Designing a minibinder for phosphoribosylglycinamide formyltransferase 1

The binder covers a largely hydrophobic patch of phosphoribosylglycinamide formyltransferase 1, where the edge of a strand lies between helices and is bordered by charged side chains. All structures and changes in binding described here are computer predictions, not measurements.

Target sequence: MRILSPEFIKKFKNRILNIHPSILPAFPGLDAQRQAIESGASHSGCTVHFVDEGVDTGPILVQETVKIKNDDTEETLSKRILAKEHKAYPEAVRLIAEKKISVVGRKVKILS

Starting binder, 76 residues: RRQAFVLNLEELERFRRRARRLAEAEDGEDGEKRRRKAFYRRFKRAYRRAKKTGKPQVIVFDEDEDFDDDLLEILQ

Predicted complex (target, then binder):
Amino acid sequence: MRILSPEFIKKFKNRILNIHPSILPAFPGLDAQRQAIESGASHSGCTVHFVDEGVDTGPILVQETVKIKNDDTEETLSKRILAKEHKAYPEAVRLIAEKKISVVGRKVKILS
Amino acid sequence: RRQAFVLNLEELERFRRRARRLAEAEDGEDGEKRRRKAFYRRFKRAYRRAKKTGKPQVIVFDEDEDFDDDLLEILQ
């Protein structure tokens, strides 16, 4: 994975979307599914957010939750989260295309 | 992972021109040339939609498959 420079990200402020396999701000960075399982949390999920200069810190648009099962592995949790990503990412894109997003500071407002 | 870029008409016009320039370059291997042409087609299509609709366009790139030096050059 290539790392986008701060200058590039600043040029595209609030224009680049990423999807992360946790309920941010929990479990940022690499191996989010392993972090979630090891934490003993009952839930995780995915988050669609704008890319900023930090790691997984940009304004959040859409989140979807999944339950973490007692017998989950990273693989089974990842597959369950991936199914929710297929719902979350198109929703975020639709909201942007329909101009239903307003970013105020670090918060995203969904306009009706 | 996939990243989606929200691009306005001005950006799409600029990126389409850069992508065209790279696609028309005669240097590079056949695989690189085909990849550059594919980028050009994607930006050209998005540019046409933006011009026709007056709305910004969303282009989705796969970090593992799409993000290379050519794409980063186009997006700069």

The binder's first strand pairs with the target's backbone at Arg15 and Leu17. Each round edits the reference, meaning the best binder so far, and is compared with it.

1. Q: What does tyrosine in place of Phe67 do in this binder loop? A: Predicted binding stays about the same. The ring still rests on the target's Leu4 and now reaches its Arg2, but the added hydroxyl brings no evident benefit.

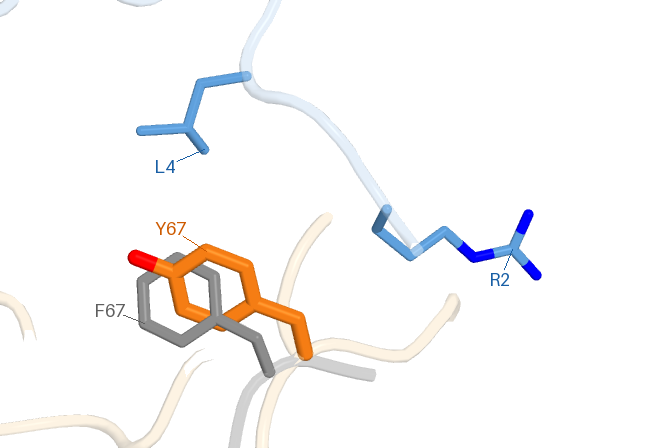
Tyrosine in place of Phe67 near the target's Arg2 and Leu4, with the old side chain gray, the new one orange and target residues blue. Here and below, any dashes link polar atoms that lie close in one sampled model; only those that persist from model to model count as bonds in the text.

2. Q: How does isoleucine in place of Phe5, on the first strand, fare? A: It gives a better predicted binder and becomes the reference. Both hydrophobic side chains touch the target's Phe8, Phe12 and Ile16, while the binder's Gln3 and Glu63 lose their packing. These contacts do not explain the gain.

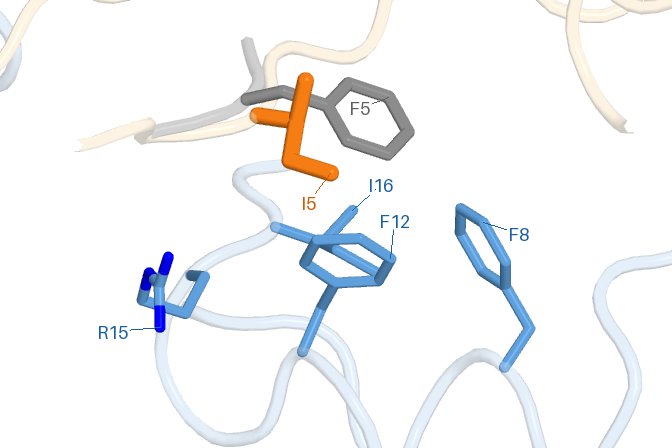
Isoleucine in place of Phe5, with the target's Phe8, Phe12, Arg15 and Ile16.

3. Q: What follows from valine in place of Ile5 and tyrosine in place of Val6? A: The result is a poorer predicted binder, with no reliable placement on the target. Ile5 had met the target's phenylalanines, and Val6 had bonded to Arg15 through its backbone and touched Ile96. Shrinking one or enlarging the other may upset the strand's fit.

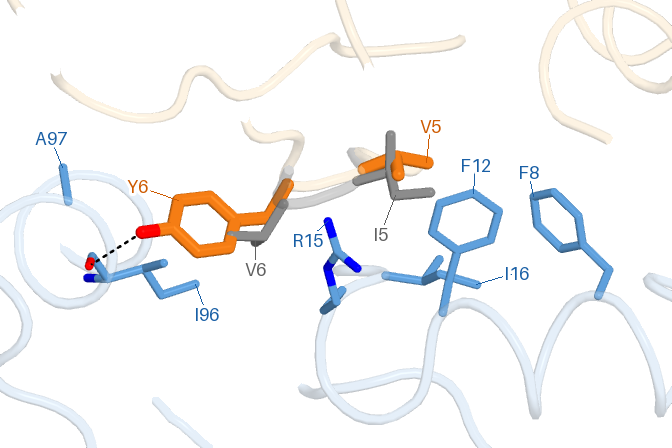
Valine in place of Ile5 and tyrosine in place of Val6, near the target's Phe8, Phe12, Arg15 and Ile96.

4. Q: What about methionine in place of Phe67 and asparagine in place of Asp69? A: The design is a comparable predicted binder. Methionine keeps the target's Leu4 but lets go of its Arg2. Asp69 only grazed that arginine, so losing its charge probably costs little.

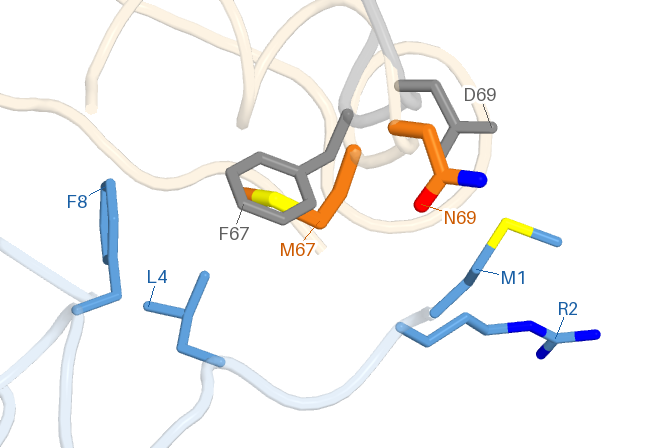
Methionine in place of Phe67 and asparagine in place of Asp69, near the target's Arg2 and Leu4.

5. Q: Does tyrosine in place of Lys55, in another loop, matter? A: Predicted binding hardly moves. Lysine brushed the target's Ala97, whereas the ring lies against its Lys99, at the rim of the patch.

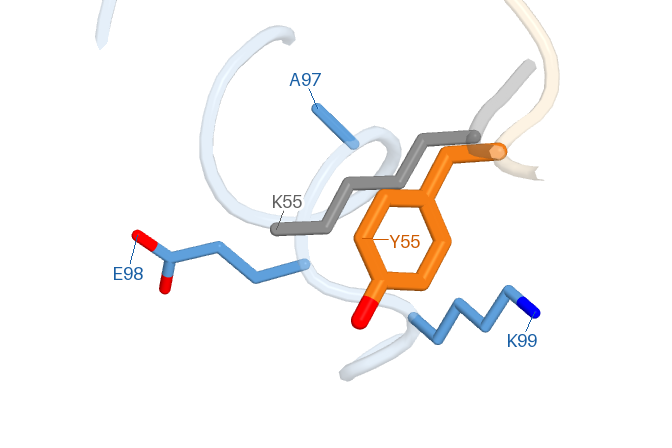
Tyrosine in place of Lys55, with the target's Ala97, Glu98 and Lys99.

6. Q: How do asparagine in place of Arg1 and leucine in place of Phe67 compare? A: They make neither a better nor a poorer predicted binder. The binder's first residue gives up a hydrogen bond to the target's His20 and a salt bridge to its Asp56, suggesting that these are dispensable. Leucine still covers the target's Leu4.

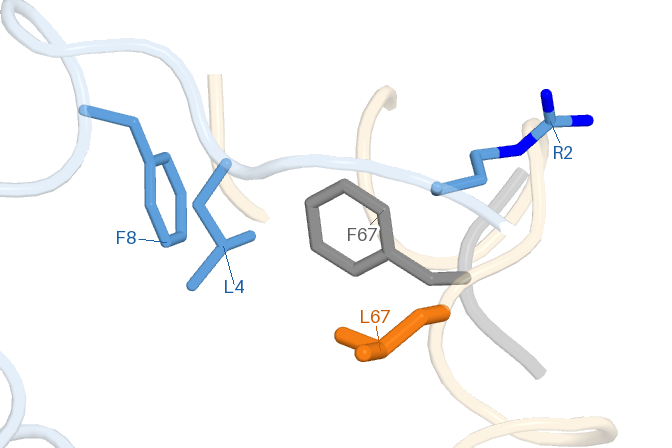
Leucine in place of Phe67, with the target's Arg2, Leu4 and Phe8.

7. Q: And arginine in place of Lys55, with methionine in place of Phe67? A: The prediction is essentially unchanged. Arginine keeps the positive charge and leans on the target's Glu98, while methionine again supplies a greasy surface for its Leu4.

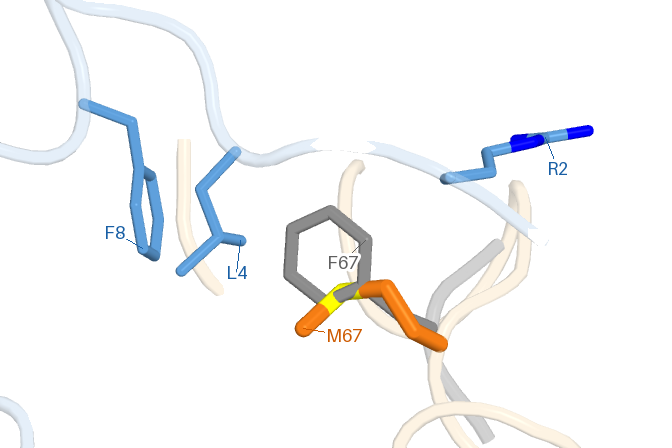
Methionine in place of Phe67 beside the target's Arg2, Leu4 and Phe8.

8. Q: What comes of leucine in place of Gly54? A: It yields a similar predicted binder. This loop glycine scarcely reached the target's Lys99, and leucine finds no lasting partner to bury its side chain against.

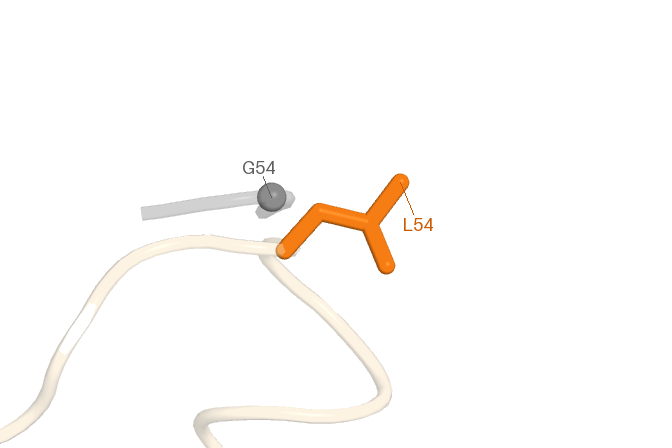
Leucine in place of Gly54, with no target residue close enough to draw.

9. Q: What happens with asparagine in place of Ile5 and tryptophan in place of Phe15? A: This is a far poorer predicted binder, and its position on the target is uncertain. Ile5 and Phe15, the latter on the binder's first helix, both touched the target's Phe12. A polar amide probably suits that oily surface badly, though tryptophan's bulk could also be responsible.

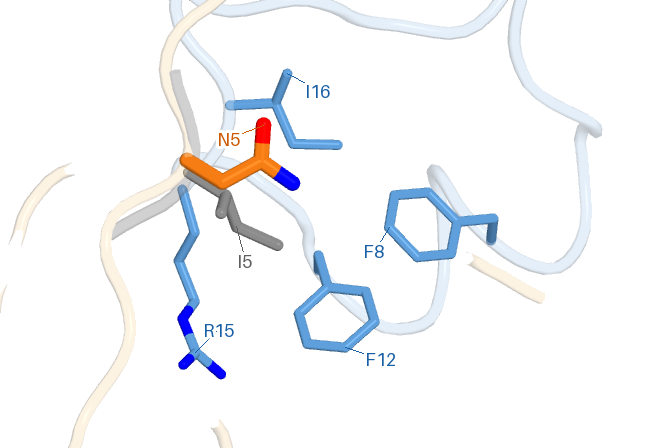
Asparagine in place of Ile5, with the target's Phe8, Phe12, Arg15 and Ile16.

10. Q: Where does arginine in place of Lys55, with glutamate in place of Gln76, lead? A: Predicted binding remains level. Arginine adds hydrogen bonds to the target's backbone at Ala97 and Glu98, perhaps only replacing bonds to water. Glutamate keeps the backbone bond to the target's Lys11.

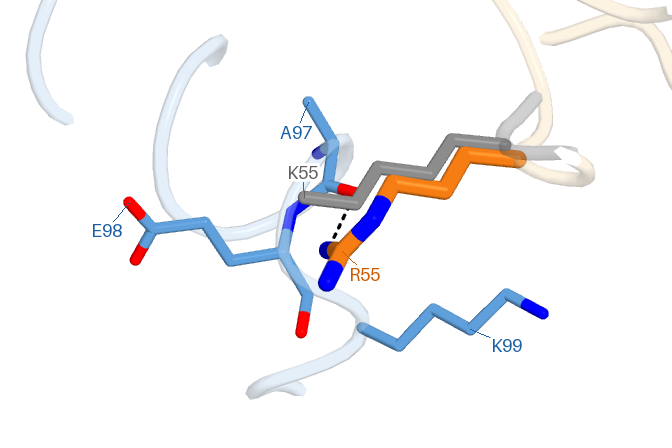
Arginine in place of Lys55, with the target's Ala97, Glu98 and Lys99.

11. Q: What about leucine in place of Gln3, phenylalanine in place of Leu7 and valine in place of Pro56? A: Together they make a better predicted binder, and all are carried forward. Where glutamine and proline made glancing contact, Leu3 settles against the target's Leu4 and Asn18, and Val56 against its Ile96. Phe7 retains the target's Phe12. More hydrophobic burial is a plausible cause, but no single edit can be credited.

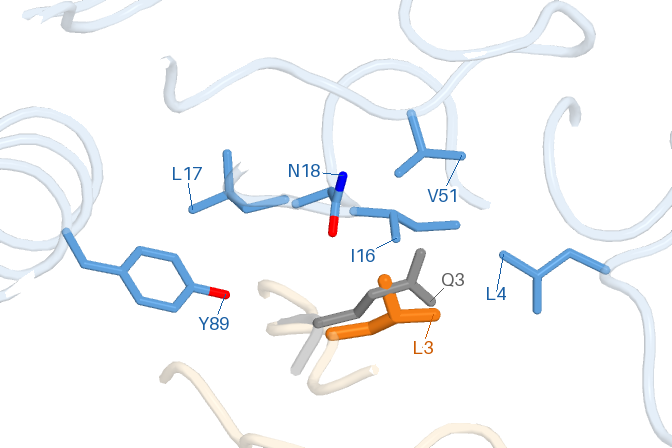
Leucine in place of Gln3, with target residues including Leu4, Ile16 and Asn18.

12. Q: How does the strand take isoleucine in place of Ala4 and valine in place of Ile5? A: The design becomes a much poorer predicted binder. Ile4 still pairs with the target's Leu17, but its backbone bond to Tyr89 is gone, possibly through crowding. The shorter Val5 no longer reaches the target's Phe8. Either loss could matter.

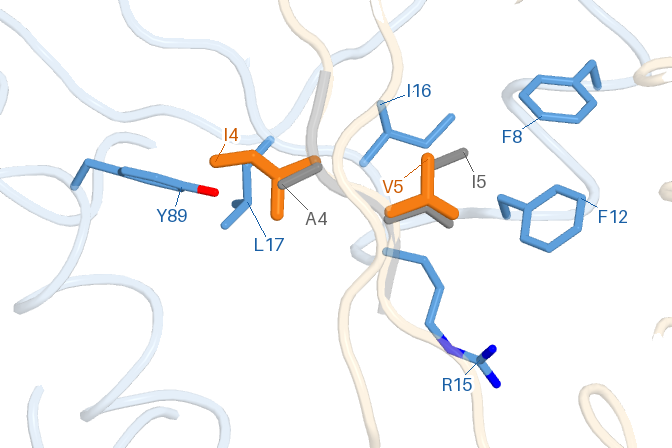
Isoleucine in place of Ala4 and valine in place of Ile5, near the target's Phe8, Leu17 and Tyr89.

13. Q: What do serine in place of Ala25 and alanine in place of Val58 bring? A: A better predicted binder results, and both edits enter the reference. Position 25 stays off the interface. On the second strand, Ala58 still touches the target's Val93, and the binder's Lys55 now rests on Ala97. The smaller side chain may allow closer seating, though its effect is not isolated.

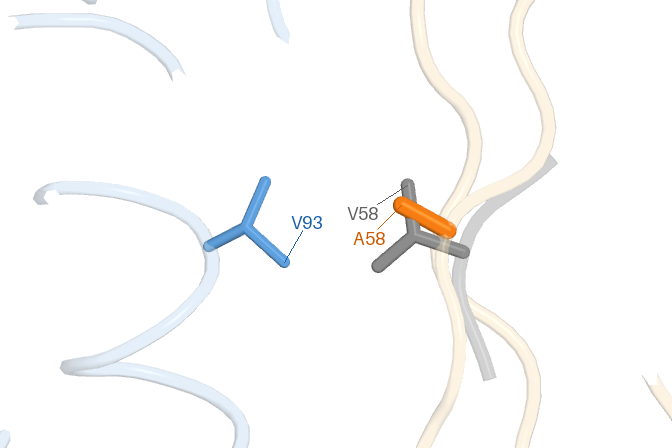
Alanine in place of Val58 beside the target's Val93.

14. Q: What is the effect of tryptophan in place of Val6 and leucine in place of Phe67? A: They give a poorer predicted binder. Tryptophan adds packing on the target's Arg15 and Val93 but loses a hydrogen bond to Arg15, and the binder's Lys55, Val56 and Ala58 lose contact with Ala97 or Val93. Leu67 keeps the target's Ile3 and was tolerated in round 6, so the large ring may be wedging the surfaces apart.

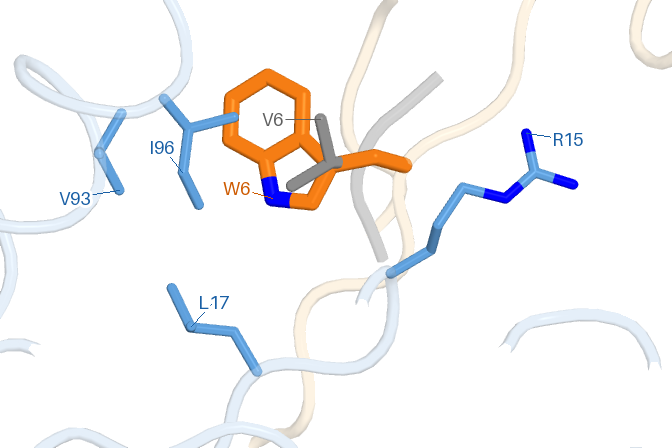
Tryptophan in place of Val6, with the target's Arg15, Leu17, Val93 and Ile96.

15. Q: How do glutamate in place of Arg1, histidine in place of Leu3 and tyrosine in place of Glu63 fare? A: The combination is a far poorer predicted binder. Glu1 gains a hydrogen bond to the target's Asn18, His3 keeps leucine's partners, and Tyr63 spreads over the target's Arg2, Ile3 and Leu4. The binder's Phe67 and Leu75 each lose an interaction. Histidine's polarity may hurt, but the contacts give no clear explanation.

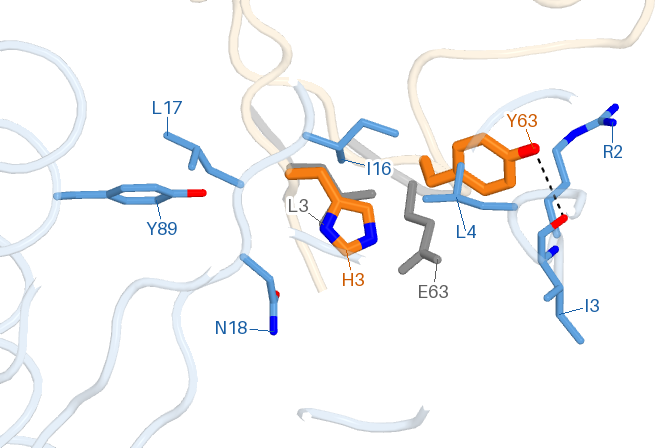
Histidine in place of Leu3 and tyrosine in place of Glu63, near the target's Arg2, Ile3, Leu4 and Ile16.

16. Q: What of tyrosine in place of Lys55, aspartate in place of Ala58 and methionine in place of Phe67? A: This design is a poorer predicted binder. Tyr55 stays on the target's Ala97, and Met67 shifts from its Ile3 to Phe8. Both edits were tolerated earlier, which casts suspicion on Asp58: despite a new hydrogen bond to the target's Tyr89, it puts a charge against hydrophobic Val93.

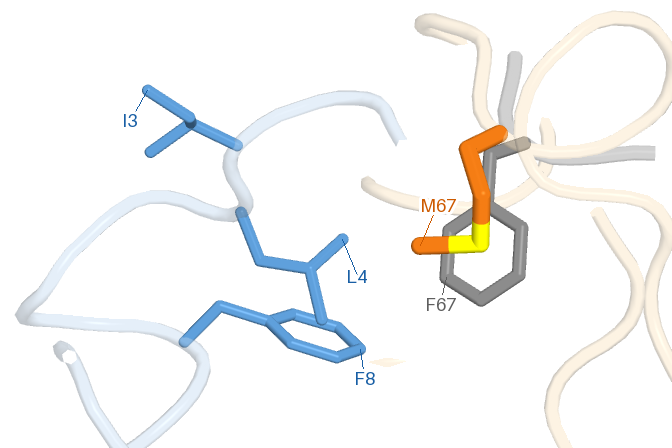
Methionine in place of Phe67, with the target's Ile3, Leu4 and Phe8.

17. Q: What happens with phenylalanine in place of Ile5 and methionine in place of Val6? A: The pair makes a better predicted binder and is kept. Met6 preserves the backbone bonds and extends its packing from the target's Ile96 to Arg15, Leu17 and Val93. Phe5 holds the target's Phe8 and Ile16 but not Phe12. Since isoleucine won in round 2, flexible methionine may supply the gain, although it is never tested alone.

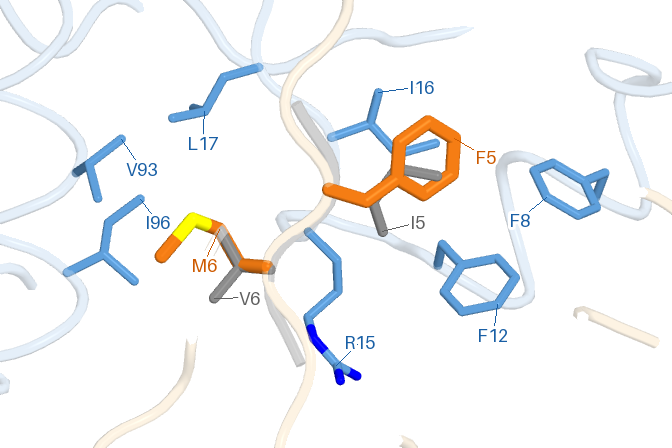
Phenylalanine in place of Ile5 and methionine in place of Val6, near the target's Phe8, Ile16, Val93 and Ile96.

That design is the best overall, a far better predicted binder than the start, with a confidently modelled interface. It carries Leu3, Met6, Phe7, Ser25, Val56 and Ala58, with the original Phe5 restored.

Final binder: RRLAFMFNLEELERFRRRARRLAESEDGEDGEKRRRKAFYRRFKRAYRRAKKTGKVQAIVFDEDEDFDDDLLEILQ

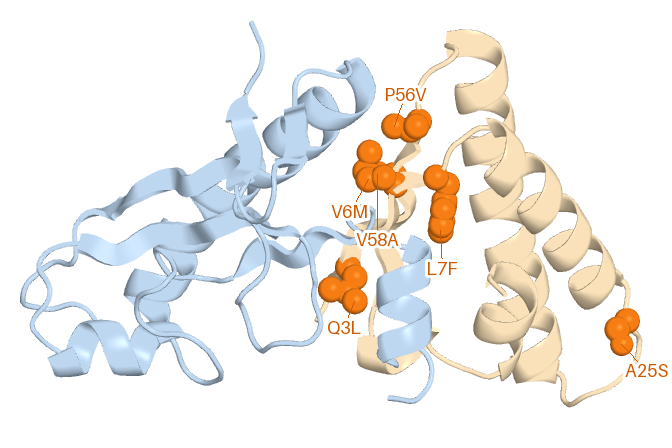
The final complex, with the target pale blue, the binder pale orange and side chains that differ from the start as orange spheres.

The predictions favor a binder strand whose positions 4 and 6 pair with the target's Leu17 and Arg15, flanked by hydrophobic side chains. In the binder, that means leucine at 3, small alanine at 4, isoleucine or phenylalanine at 5, methionine at 6, and phenylalanines at 7 and 15 facing the target's Phe12. Compact Val56 and Ala58 suit the target's helix around Val93 and Ile96. Binder position 67 accepts several hydrophobic side chains, and added bonds or bulk at 54 and 55 bring no predicted gain.

The features to avoid, all seen only in combined edits, are bulk at 4, valine or a polar residue at 5, large rings at 6, a charge at 58 and possibly histidine at 3.